The target is Gene transfer agent family protein.

Target sequence: MANRSGKISLPFGDDTHVFKLGYGQLKELQDTVDAGPFVIFDSLLKNTWKIEYIRETIRCGLVGGGMSGIDAIRMVKTYVEDVESYPLRANVLIAAAILNAALMGAPEEDVGKKNKKAGAKVSRRSKTGKSGSHSYTEPEP

Starting minibinder sequence: SKAYIELLRALIEIFSRFPDRFSPEGLAFAVEDTRRMIDRSMNNPKIPEEVKEKLLILYDLLQKAYAKAKAQ

Predicted structure:
Amino acid sequence: MANRSGKISLPFGDDTHVFKLGYGQLKELQDTVDAGPFVIFDSLLKNTWKIEYIRETIRCGLVGGGMSGIDAIRMVKTYVEDVESYPLRANVLIAAAILNAALMGAPEEDVGKKNKKAGAKVSRRSKTGKSGSHSYTEPEP
Amino acid sequence: SKAYIELLRALIEIFSRFPDRFSPEGLAFAVEDTRRMIDRSMNNPKIPEEVKEKLLILYDLLQKAYAKAKAQ
């Protein structure tokens, strides 16, 4: 049962990406930023976060969702570190959603709307890195 | 757009469970951003109705959280 492990598909940067913080990713996250996952989550809500809390949650989530480590680094360099094009506040919400899924489980209501494995069905499309990359702040059809 | 629905659902869950953990400053930004998304979405027939519904739910939650945060 994939969804009980905290997998979530979210708009990020150029397209939809699958995120998952399994045990290994949670451990890497907490070791990298020297803060526990609930501390990180709470800081995102309270607006007391460090920048690496945002960047590393997203990076580790991408890796846990299946992205290579090198590609995940490039993604966060492009879409988290470029704060002029991509405001950090939008990425705060992405990071909070990733941690919420990992700590509380996937959102229940949309799981019942079966397209089946939402993450699996959209798992391959961001390779070309072309237009349409501003999806995190505007709804798209 | 299924990813947007999933994001909105996660945000609704977060703001429903933890409305008191958000700073007033962050809530103000979220209220304004959500209002703008609603304004762009409600007049756009390409946007799925489910996205519009969840944006309205999220907006209501954020406004209540913001009003509570300002009162403190």
């Amino acid at each position: 049962m994939a969804n009980r492990s905290g997998k979530i598909s979210l708009p990020f940067g150029d397209d939809t990406h699958v995120f998952k913080l399994g045990y290994g990713q949670l451990k890497e996250l907490q070791d990298t930023v020297d803060a526990g996952p609930f501390v990180i989550f709470d800081s995102l809500l309270k607006n007391t976060w460090k920048i690496e809390y945002i960047r590393e949650t997203i990076r580790c989530g991408l890796v846990g969702g299946g992205m290579s480590g090198i590609d995940a680094i490039r993604m966060v360099k492009t879409y988290v570190e470029d704060v002029e094009s991509y405001p950090l506040r939008a990425n705060v919400l992405i990071a909070a959603a990733i941690l919420n899924a990992a700590l509380m489980g996937a959102p229940e209501e949309d799981v019942g709307k079966k397209n089946k494995k939402a993450g699996a069905k959209v798992s391959r499309r961001s390779k070309t890195g072309k237009s349409g990359s501003h999806s995190y702040t505007e709804p798209e059809p | 757009s299924k990813a947007y629905i999933e994001l909105l659902r996660a945000l609704i869950e977060i703001f429903s469970r933890f409305p008191d953990r958000f700073s007033p400053e962050g809530l103000a930004f979220a209220v304004e951003d959500t209002r703008r998304m609603i304004d762009r979405s409600m007049n756009n027939p390409k946007i799925p109705e489910e996205v519009k519904e969840k944006l309205l739910i999220l907006y209501d939650l954020l406004q209540k959280a913001y009003a509570k945060a300002k009162a403190q």

All structures here are predicted, and every change in binding is a computational model's judgment of them, not a measurement.

## Candidate 1: Ala10

Problem: In the binder's first helix, Ala10 rests against the target's Ala97. What does leucine in place of Ala10 do?

Solution: It is predicted to impair binding. Leucine reaches target Pro107 as well as Ala97, but the binder shifts: its Glu6 stops packing against target Ile8 and Ser9, and its Glu13 loses a hydrogen bond to target Asn100. The extra bulk probably displaces the helix.

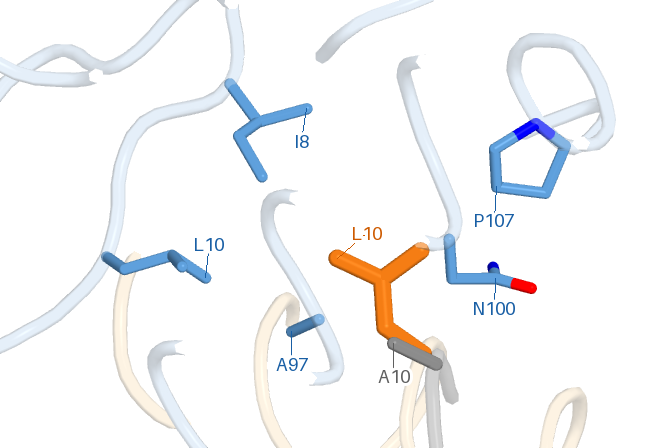
Leucine (orange) in place of Ala10 (gray), with target residues Ile8, Leu10, Ala97, Asn100 and Pro107 in blue. Here and below, any dashes link polar atoms that lie close in one sampled model; the text counts only contacts that most of the models share.

## Candidate 2: Phe18

Problem: The binder's loop residue Phe18 nestles against target Phe41, Leu45 and Met104. How does valine in place of Phe18 fare?

Solution: The mutation is predicted to impair binding severely. No reliable bound arrangement emerges, so its contacts are unknown. Valine is hydrophobic too, but may be too short to span this patch.

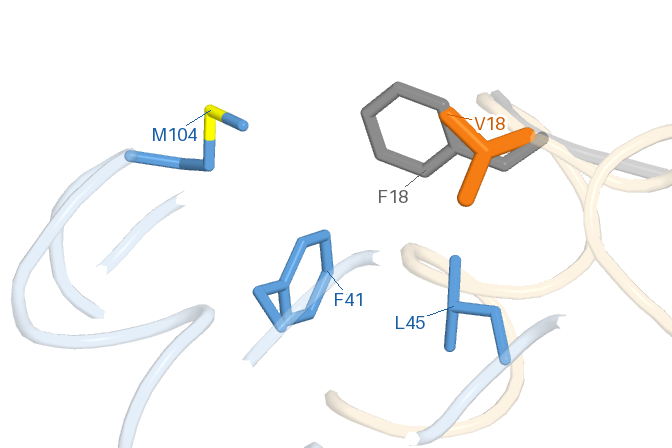
Valine in place of Phe18, overlaid on the earlier pose, with target Phe41, Leu45 and Met104.

## Candidate 3: Ser1

Problem: At the binder's N-terminal tip, Ser1 touches target Pro141. What happens with tryptophan in place of Ser1?

Solution: Predicted binding is impaired. Tryptophan finds no lasting partner, and the binder moves, bringing its Ser23 against target Lys46. A large ring seems to offer little without a surface to cover.

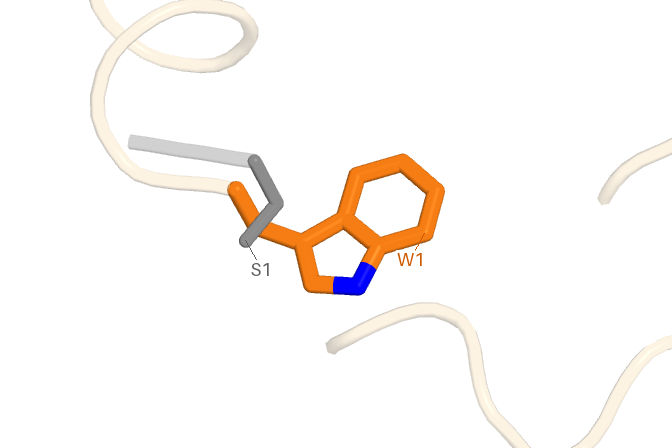
Tryptophan in place of Ser1, with the old binder overlaid on the new pose and no target residue close enough to draw.

## Candidate 4: Glu50

Problem: Glu50, in the binder's third helix, has no consistent contact with the target. Does serine in place of Glu50 matter?

Solution: Predicted binding is essentially unchanged, and the starting design remains the baseline. Serine does not engage the target either, which may be why removing the charge matters little.

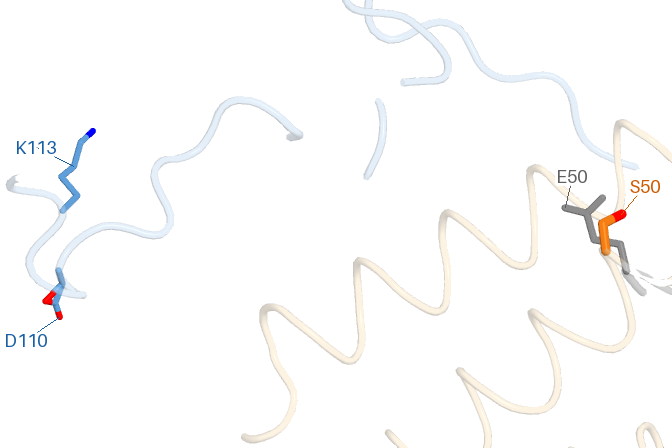
Serine in place of Glu50, with target Asp110 and Lys113.

## Candidate 5: Ala3

Problem: Just before the binder's first helix, Ala3 lies against target Leu10, Pro11 and Thr16. What comes of asparagine in place of Ala3?

Solution: This candidate is predicted to improve binding greatly and becomes the baseline. The binder resettles, and the backbones of its Asn3 and Ser1 hydrogen-bond to Thr16, on a target strand. Binder Lys2 now touches target Pro11 and bonds to the backbone of target Gly13. The gain plausibly comes from the whole N-terminus finding polar partners, more than from a contact of the new side chain.

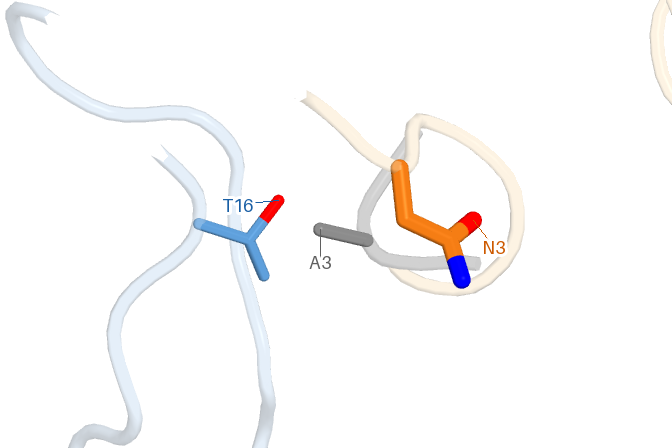
Asparagine in place of Ala3 beside target Thr16, with the old binder overlaid on the new pose.

## Candidate 6: Glu6

Problem: Glu6, in the binder's first helix, leans on target Ile8 and Ser9 and hydrogen-bonds to the latter's backbone. What does aspartate in place of Glu6 do?

Solution: It is predicted to impair binding. Aspartate retains only the Ile8 contact, although in the shifted pose binder Arg9 and Arg40 form salt bridges with target Glu109 and Glu138, respectively. With the same charge but one carbon fewer, it apparently cannot reach Ser9.

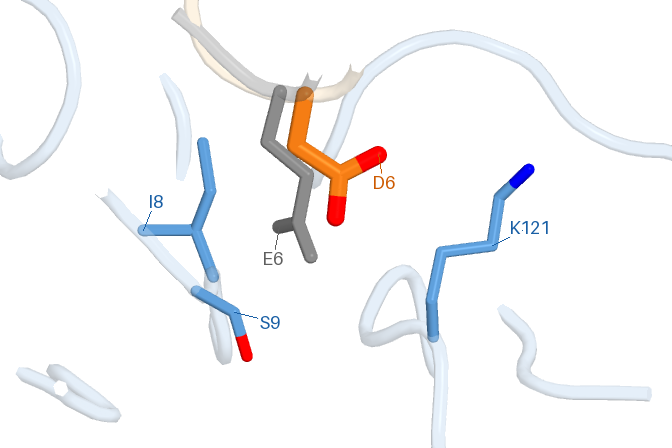
Aspartate in place of Glu6 with target Ile8, Ser9 and Lys121, the old binder overlaid on the new pose.

## Candidate 7: Glu6

Problem: With the baseline's Glu6 still meeting target Ile8 and Ser9, how does lysine in place of Glu6 fare?

Solution: A large impairment of binding is predicted. Lysine merely grazes target Ile8, Ser9 and Leu10. Despite some new packing elsewhere, binder Ser1 and Lys2 lose their hydrogen bonds to target Thr16 and Gly13. Lysine's charged amine cannot accept a hydrogen bond as glutamate can, which may unsettle the neighbouring N-terminus.

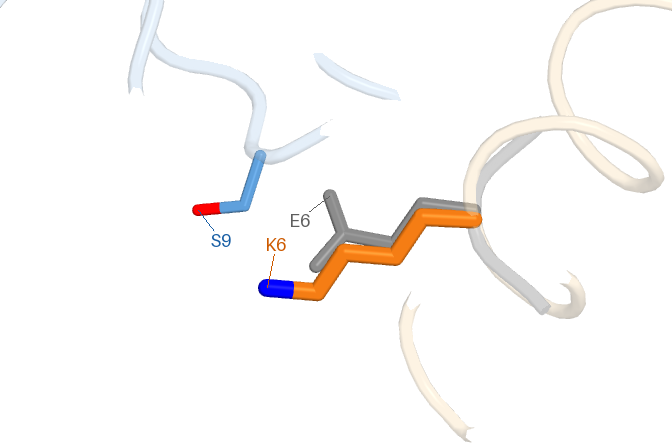
Lysine in place of Glu6 near target Ser9, with the old binder overlaid on the new pose.

## Candidate 8: Asn3

Problem: The binder's Asn3 bonds through its backbone to target Thr16. What follows from tyrosine in place of Asn3?

Solution: The mutation is predicted to impair binding sharply. Tyrosine holds no stable contact, and binder Lys2 lets go of target Pro11, Gly13 and Asp14. Even a backbone bond can depend on the side chain, and this ring probably prevents the terminus from seating.

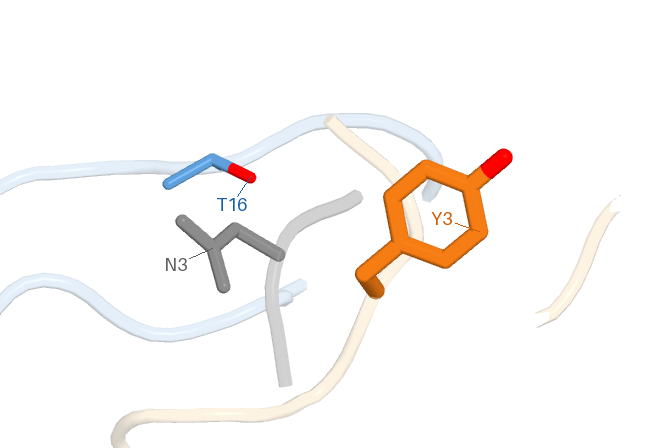
Tyrosine in place of Asn3, with target Thr16.

## Candidate 9: Asn44

Problem: Asn44 sits in a binder loop without a regular target partner. What is the effect of aspartate in place of Asn44?

Solution: Binding is predicted to stay about level, so the mutation is not kept. The pose moves, but aspartate also stays unpaired, suggesting its charge has little to act on.

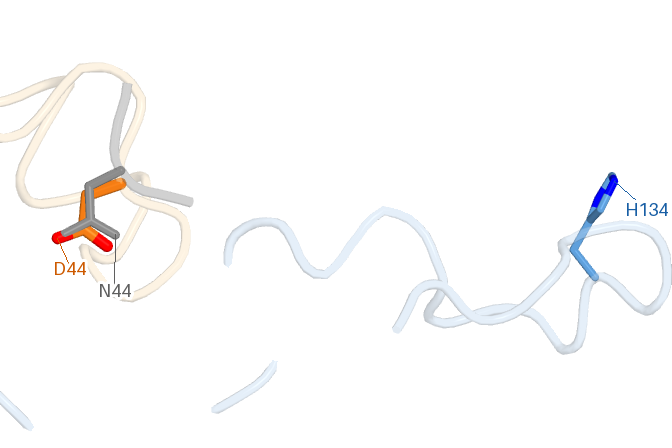
Aspartate in place of Asn44, with target His134.

## Candidate 10: Arg9

Problem: Arg9, in the binder's first helix, only brushes target Glu108 and Asp110. What does methionine in place of Arg9 change?

Solution: Predicted binding hardly changes, and the baseline stands. In an altered pose, methionine skims target Met1. Arginine's loose association with the acidic residues evidently contributes little.

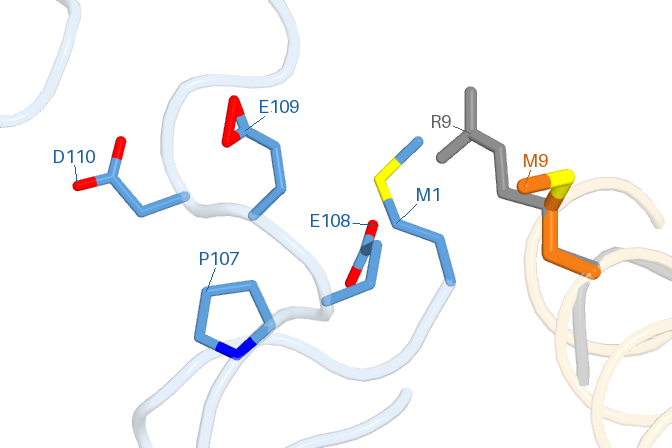
Methionine in place of Arg9, with target Met1, Pro107, Glu108, Glu109 and Asp110.

## Candidate 11: Glu13

Problem: From the binder's first helix, Glu13 hydrogen-bonds to target Asn100. How does tryptophan in place of Glu13 compare?

Solution: This one is predicted to impair binding. The ring covers target Asn100, Met104 and Pro107, but the hydrogen bond disappears and binder Ile14 parts from target Phe41. The added packing seems not to repay those losses.

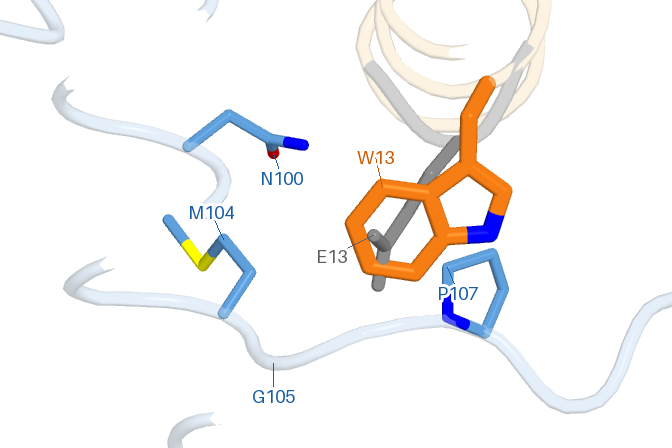
Tryptophan in place of Glu13, with target Asn100, Met104, Gly105 and Pro107.

## Candidate 12: Ile57

Problem: Ile57, in the binder's third helix, makes no sustained target contact. What happens with glycine in place of Ile57?

Solution: It is predicted to improve binding, and Gly57 joins Asn3 in the baseline. Glycine has no regular target partner either, but the pose adjusts and binder Asp33 meets target Arg89. Local contacts do not explain the gain. Glycine usually loosens helices, so an indirect effect on the binder's shape is possible.

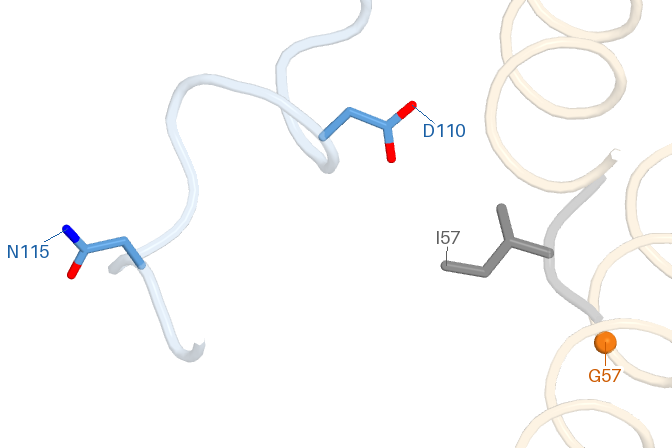
Glycine in place of Ile57, with target Asp110 and Asn115.

## Candidate 13: Lys2

Problem: In the binder's N-terminal loop, Lys2 lies along target Pro11, Asp14 and Asp15 and bonds to the backbone of Gly13. What does glutamate in place of Lys2 do?

Solution: The charge reversal is predicted to impair binding. The binder shifts, leaving glutamate without a steady partner. The two target aspartates likely repel it, and its carboxylate cannot donate a hydrogen bond.

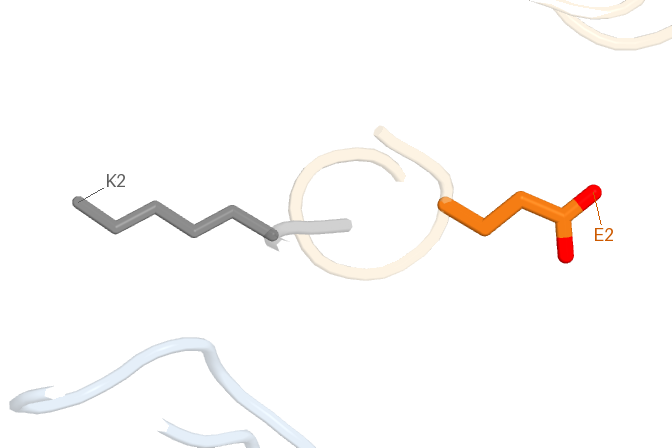
Glutamate in place of Lys2, with the old binder overlaid on the new pose and no target residue close enough to draw.

## Candidate 14: Ser1

Problem: The backbone of the binder's Ser1 now hydrogen-bonds to target Thr16. How does phenylalanine in place of Ser1 fare?

Solution: Predicted binding is strongly impaired. The pose changes, the bond is lost, and the ring settles on no part of the target. Together with the tryptophan result, this suggests the tip accommodates large aromatics poorly.

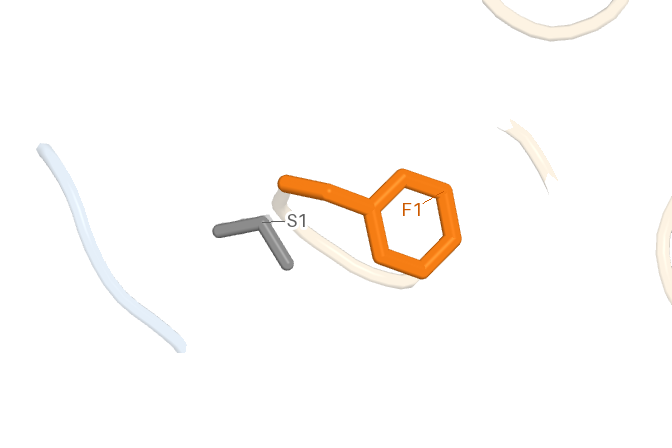
Phenylalanine in place of Ser1, with the old binder overlaid on the new pose and no target residue near enough to show.

## Candidate 15: Phe18

Problem: Binder Phe18 still occupies the patch formed by target Phe41, Leu45 and Met104. What comes of tyrosine in place of Phe18?

Solution: The added hydroxyl is predicted to impair binding. The ring keeps target Phe41 and gains Phe38 but leaves Leu45 and Met104, while binder Asp33 separates from target Arg89. A polar tip may force the ring to reposition on this oily surface.

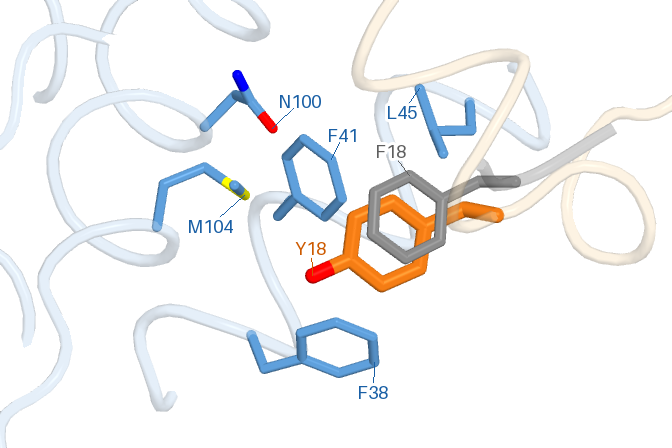
Tyrosine in place of Phe18, with target Phe38, Phe41, Leu45, Asn100 and Met104.

## Candidate 16: Glu13

Problem: In the present baseline, binder Glu13 bonds to target Asn100 and also touches Pro107. What is the effect of valine in place of Glu13?

Solution: Valine is predicted to impair binding. It contacts target Pro107 and Val111, and the shifted binder gains packing on target Leu93 and Val111 through other residues. As with tryptophan, nonpolar contact appears a poor trade for the Asn100 bond.

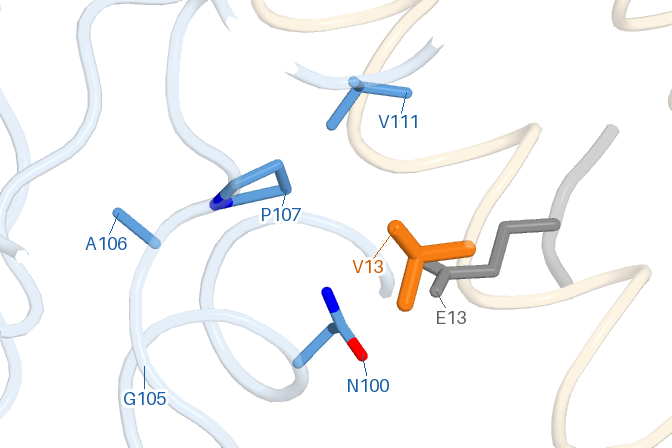
Valine in place of Glu13, with target Asn100, Gly105, Ala106, Pro107 and Val111.

## Candidate 17: Glu13

Problem: Given binder Glu13's contacts with target Asn100 and Pro107, what does aspartate in place of Glu13 do?

Solution: Impaired binding is the prediction. Aspartate keeps the Asn100 bond but loses Pro107. As the binder moves, its Ser23 bonds to the backbones of target Leu45 and Lys46, while its Arg21 leaves Leu45 and its Asp33 leaves target Arg89. The bond alone seems insufficient, and glutamate's length may let it form without disturbing other contacts.

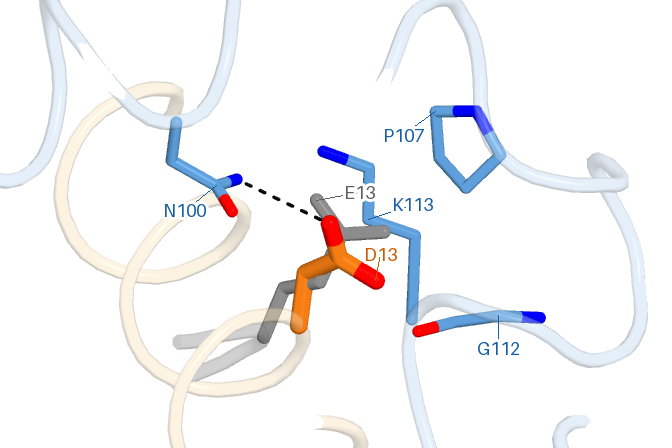
Aspartate in place of Glu13 with target Asn100, Pro107, Gly112 and Lys113, the old binder overlaid on the new pose.

## Candidate 18: Phe18

Problem: Where the binder's loop meets target Phe41, Leu45 and Met104, what happens with aspartate in place of Phe18?

Solution: It is predicted to impair binding heavily. Aspartate has no lasting hold on the target, though binder Arg17 moves in to bond with target Asn100 and touch Met104. A short, charged group is costly to bury and presumably cannot replace the ring's hydrophobic surface.

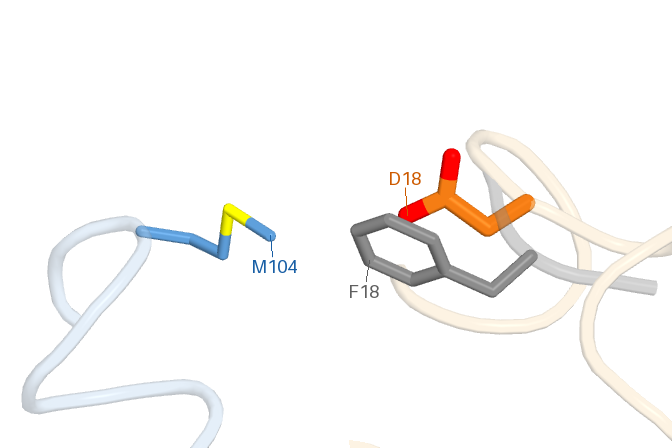
Aspartate in place of Phe18 near target Met104, with the old binder overlaid on the new pose.

## Candidate 19: Glu13

Problem: Binder Glu13 reaches target Asn100 and Pro107 in the baseline. How does asparagine in place of Glu13 fare?

Solution: The mutation is predicted to impair binding greatly. Asparagine makes only glancing contact with both residues, and binder Asp33 slips off target Arg89. Giving up both length and charge may be the cause, though the contacts do not explain why it fares worse than valine.

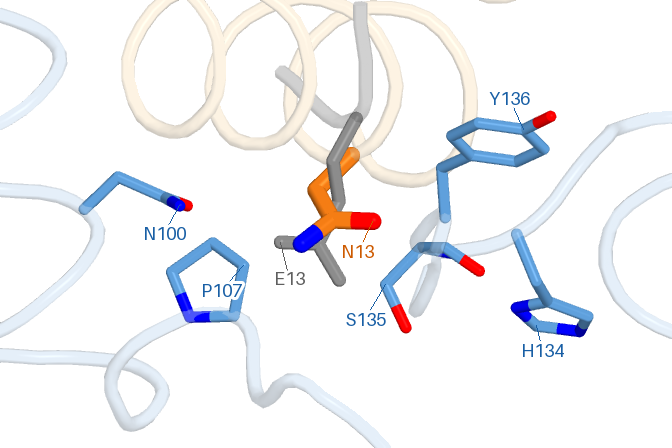
Asparagine in place of Glu13 with target Asn100, Pro107, His134, Ser135 and Tyr136, the old binder overlaid on the new pose.

## What the predictions favor

The best design carries asparagine in place of Ala3 and glycine in place of Ile57. Together they are predicted to improve binding greatly over the start, and the interface is modelled with confidence.

Final sequence: SKNYIELLRALIEIFSRFPDRFSPEGLAFAVEDTRRMIDRSMNNPKIPEEVKEKLLGLYDLLQKAYAKAKAQ

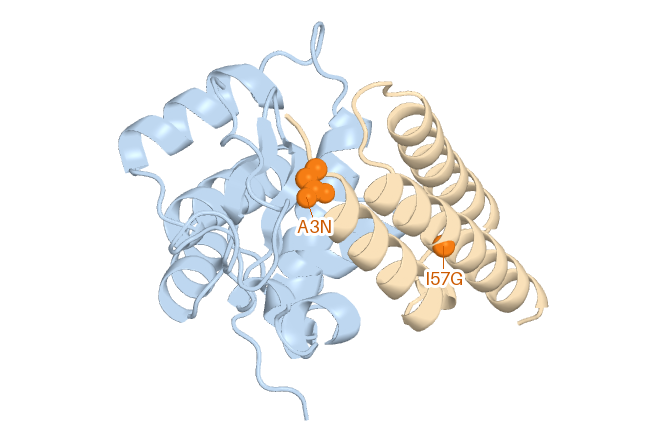
The final complex, with the target pale blue, the binder pale orange and the side chains that differ from the start as orange spheres.

The predictions favor a binder N-terminus that hydrogen-bonds along the target's strands and their connecting loop. That means serine at position 1 and asparagine at 3, with their backbones on target Thr16, and a positive lysine at 2 beside target Asp14 and Asp15. In the first helix, they favor glutamate at positions 6 and 13, apparently for its combination of reach and charge toward target Ser9 and Asn100, and a small alanine at 10 against target Ala97.

At position 18, phenylalanine suits the hydrophobic patch of target Phe41, Leu45 and Met104 better than any replacement tried. Binder Leu7, Leu11, Ile14 and Phe22 add nonpolar packing, and binder Arg21 and Asp33 form salt bridges with target Asp42 and Arg89, although none of these is tested by mutation. Glycine at 57 is favored for reasons that remain unclear.

The predictions argue against aromatic bulk at binder positions 1 and 3, reversed charges at 2 and 6, leucine's extra size at 10, shorter acids at 6 and 13, uncharged substitutes at 13, and smaller or more polar side chains at 18.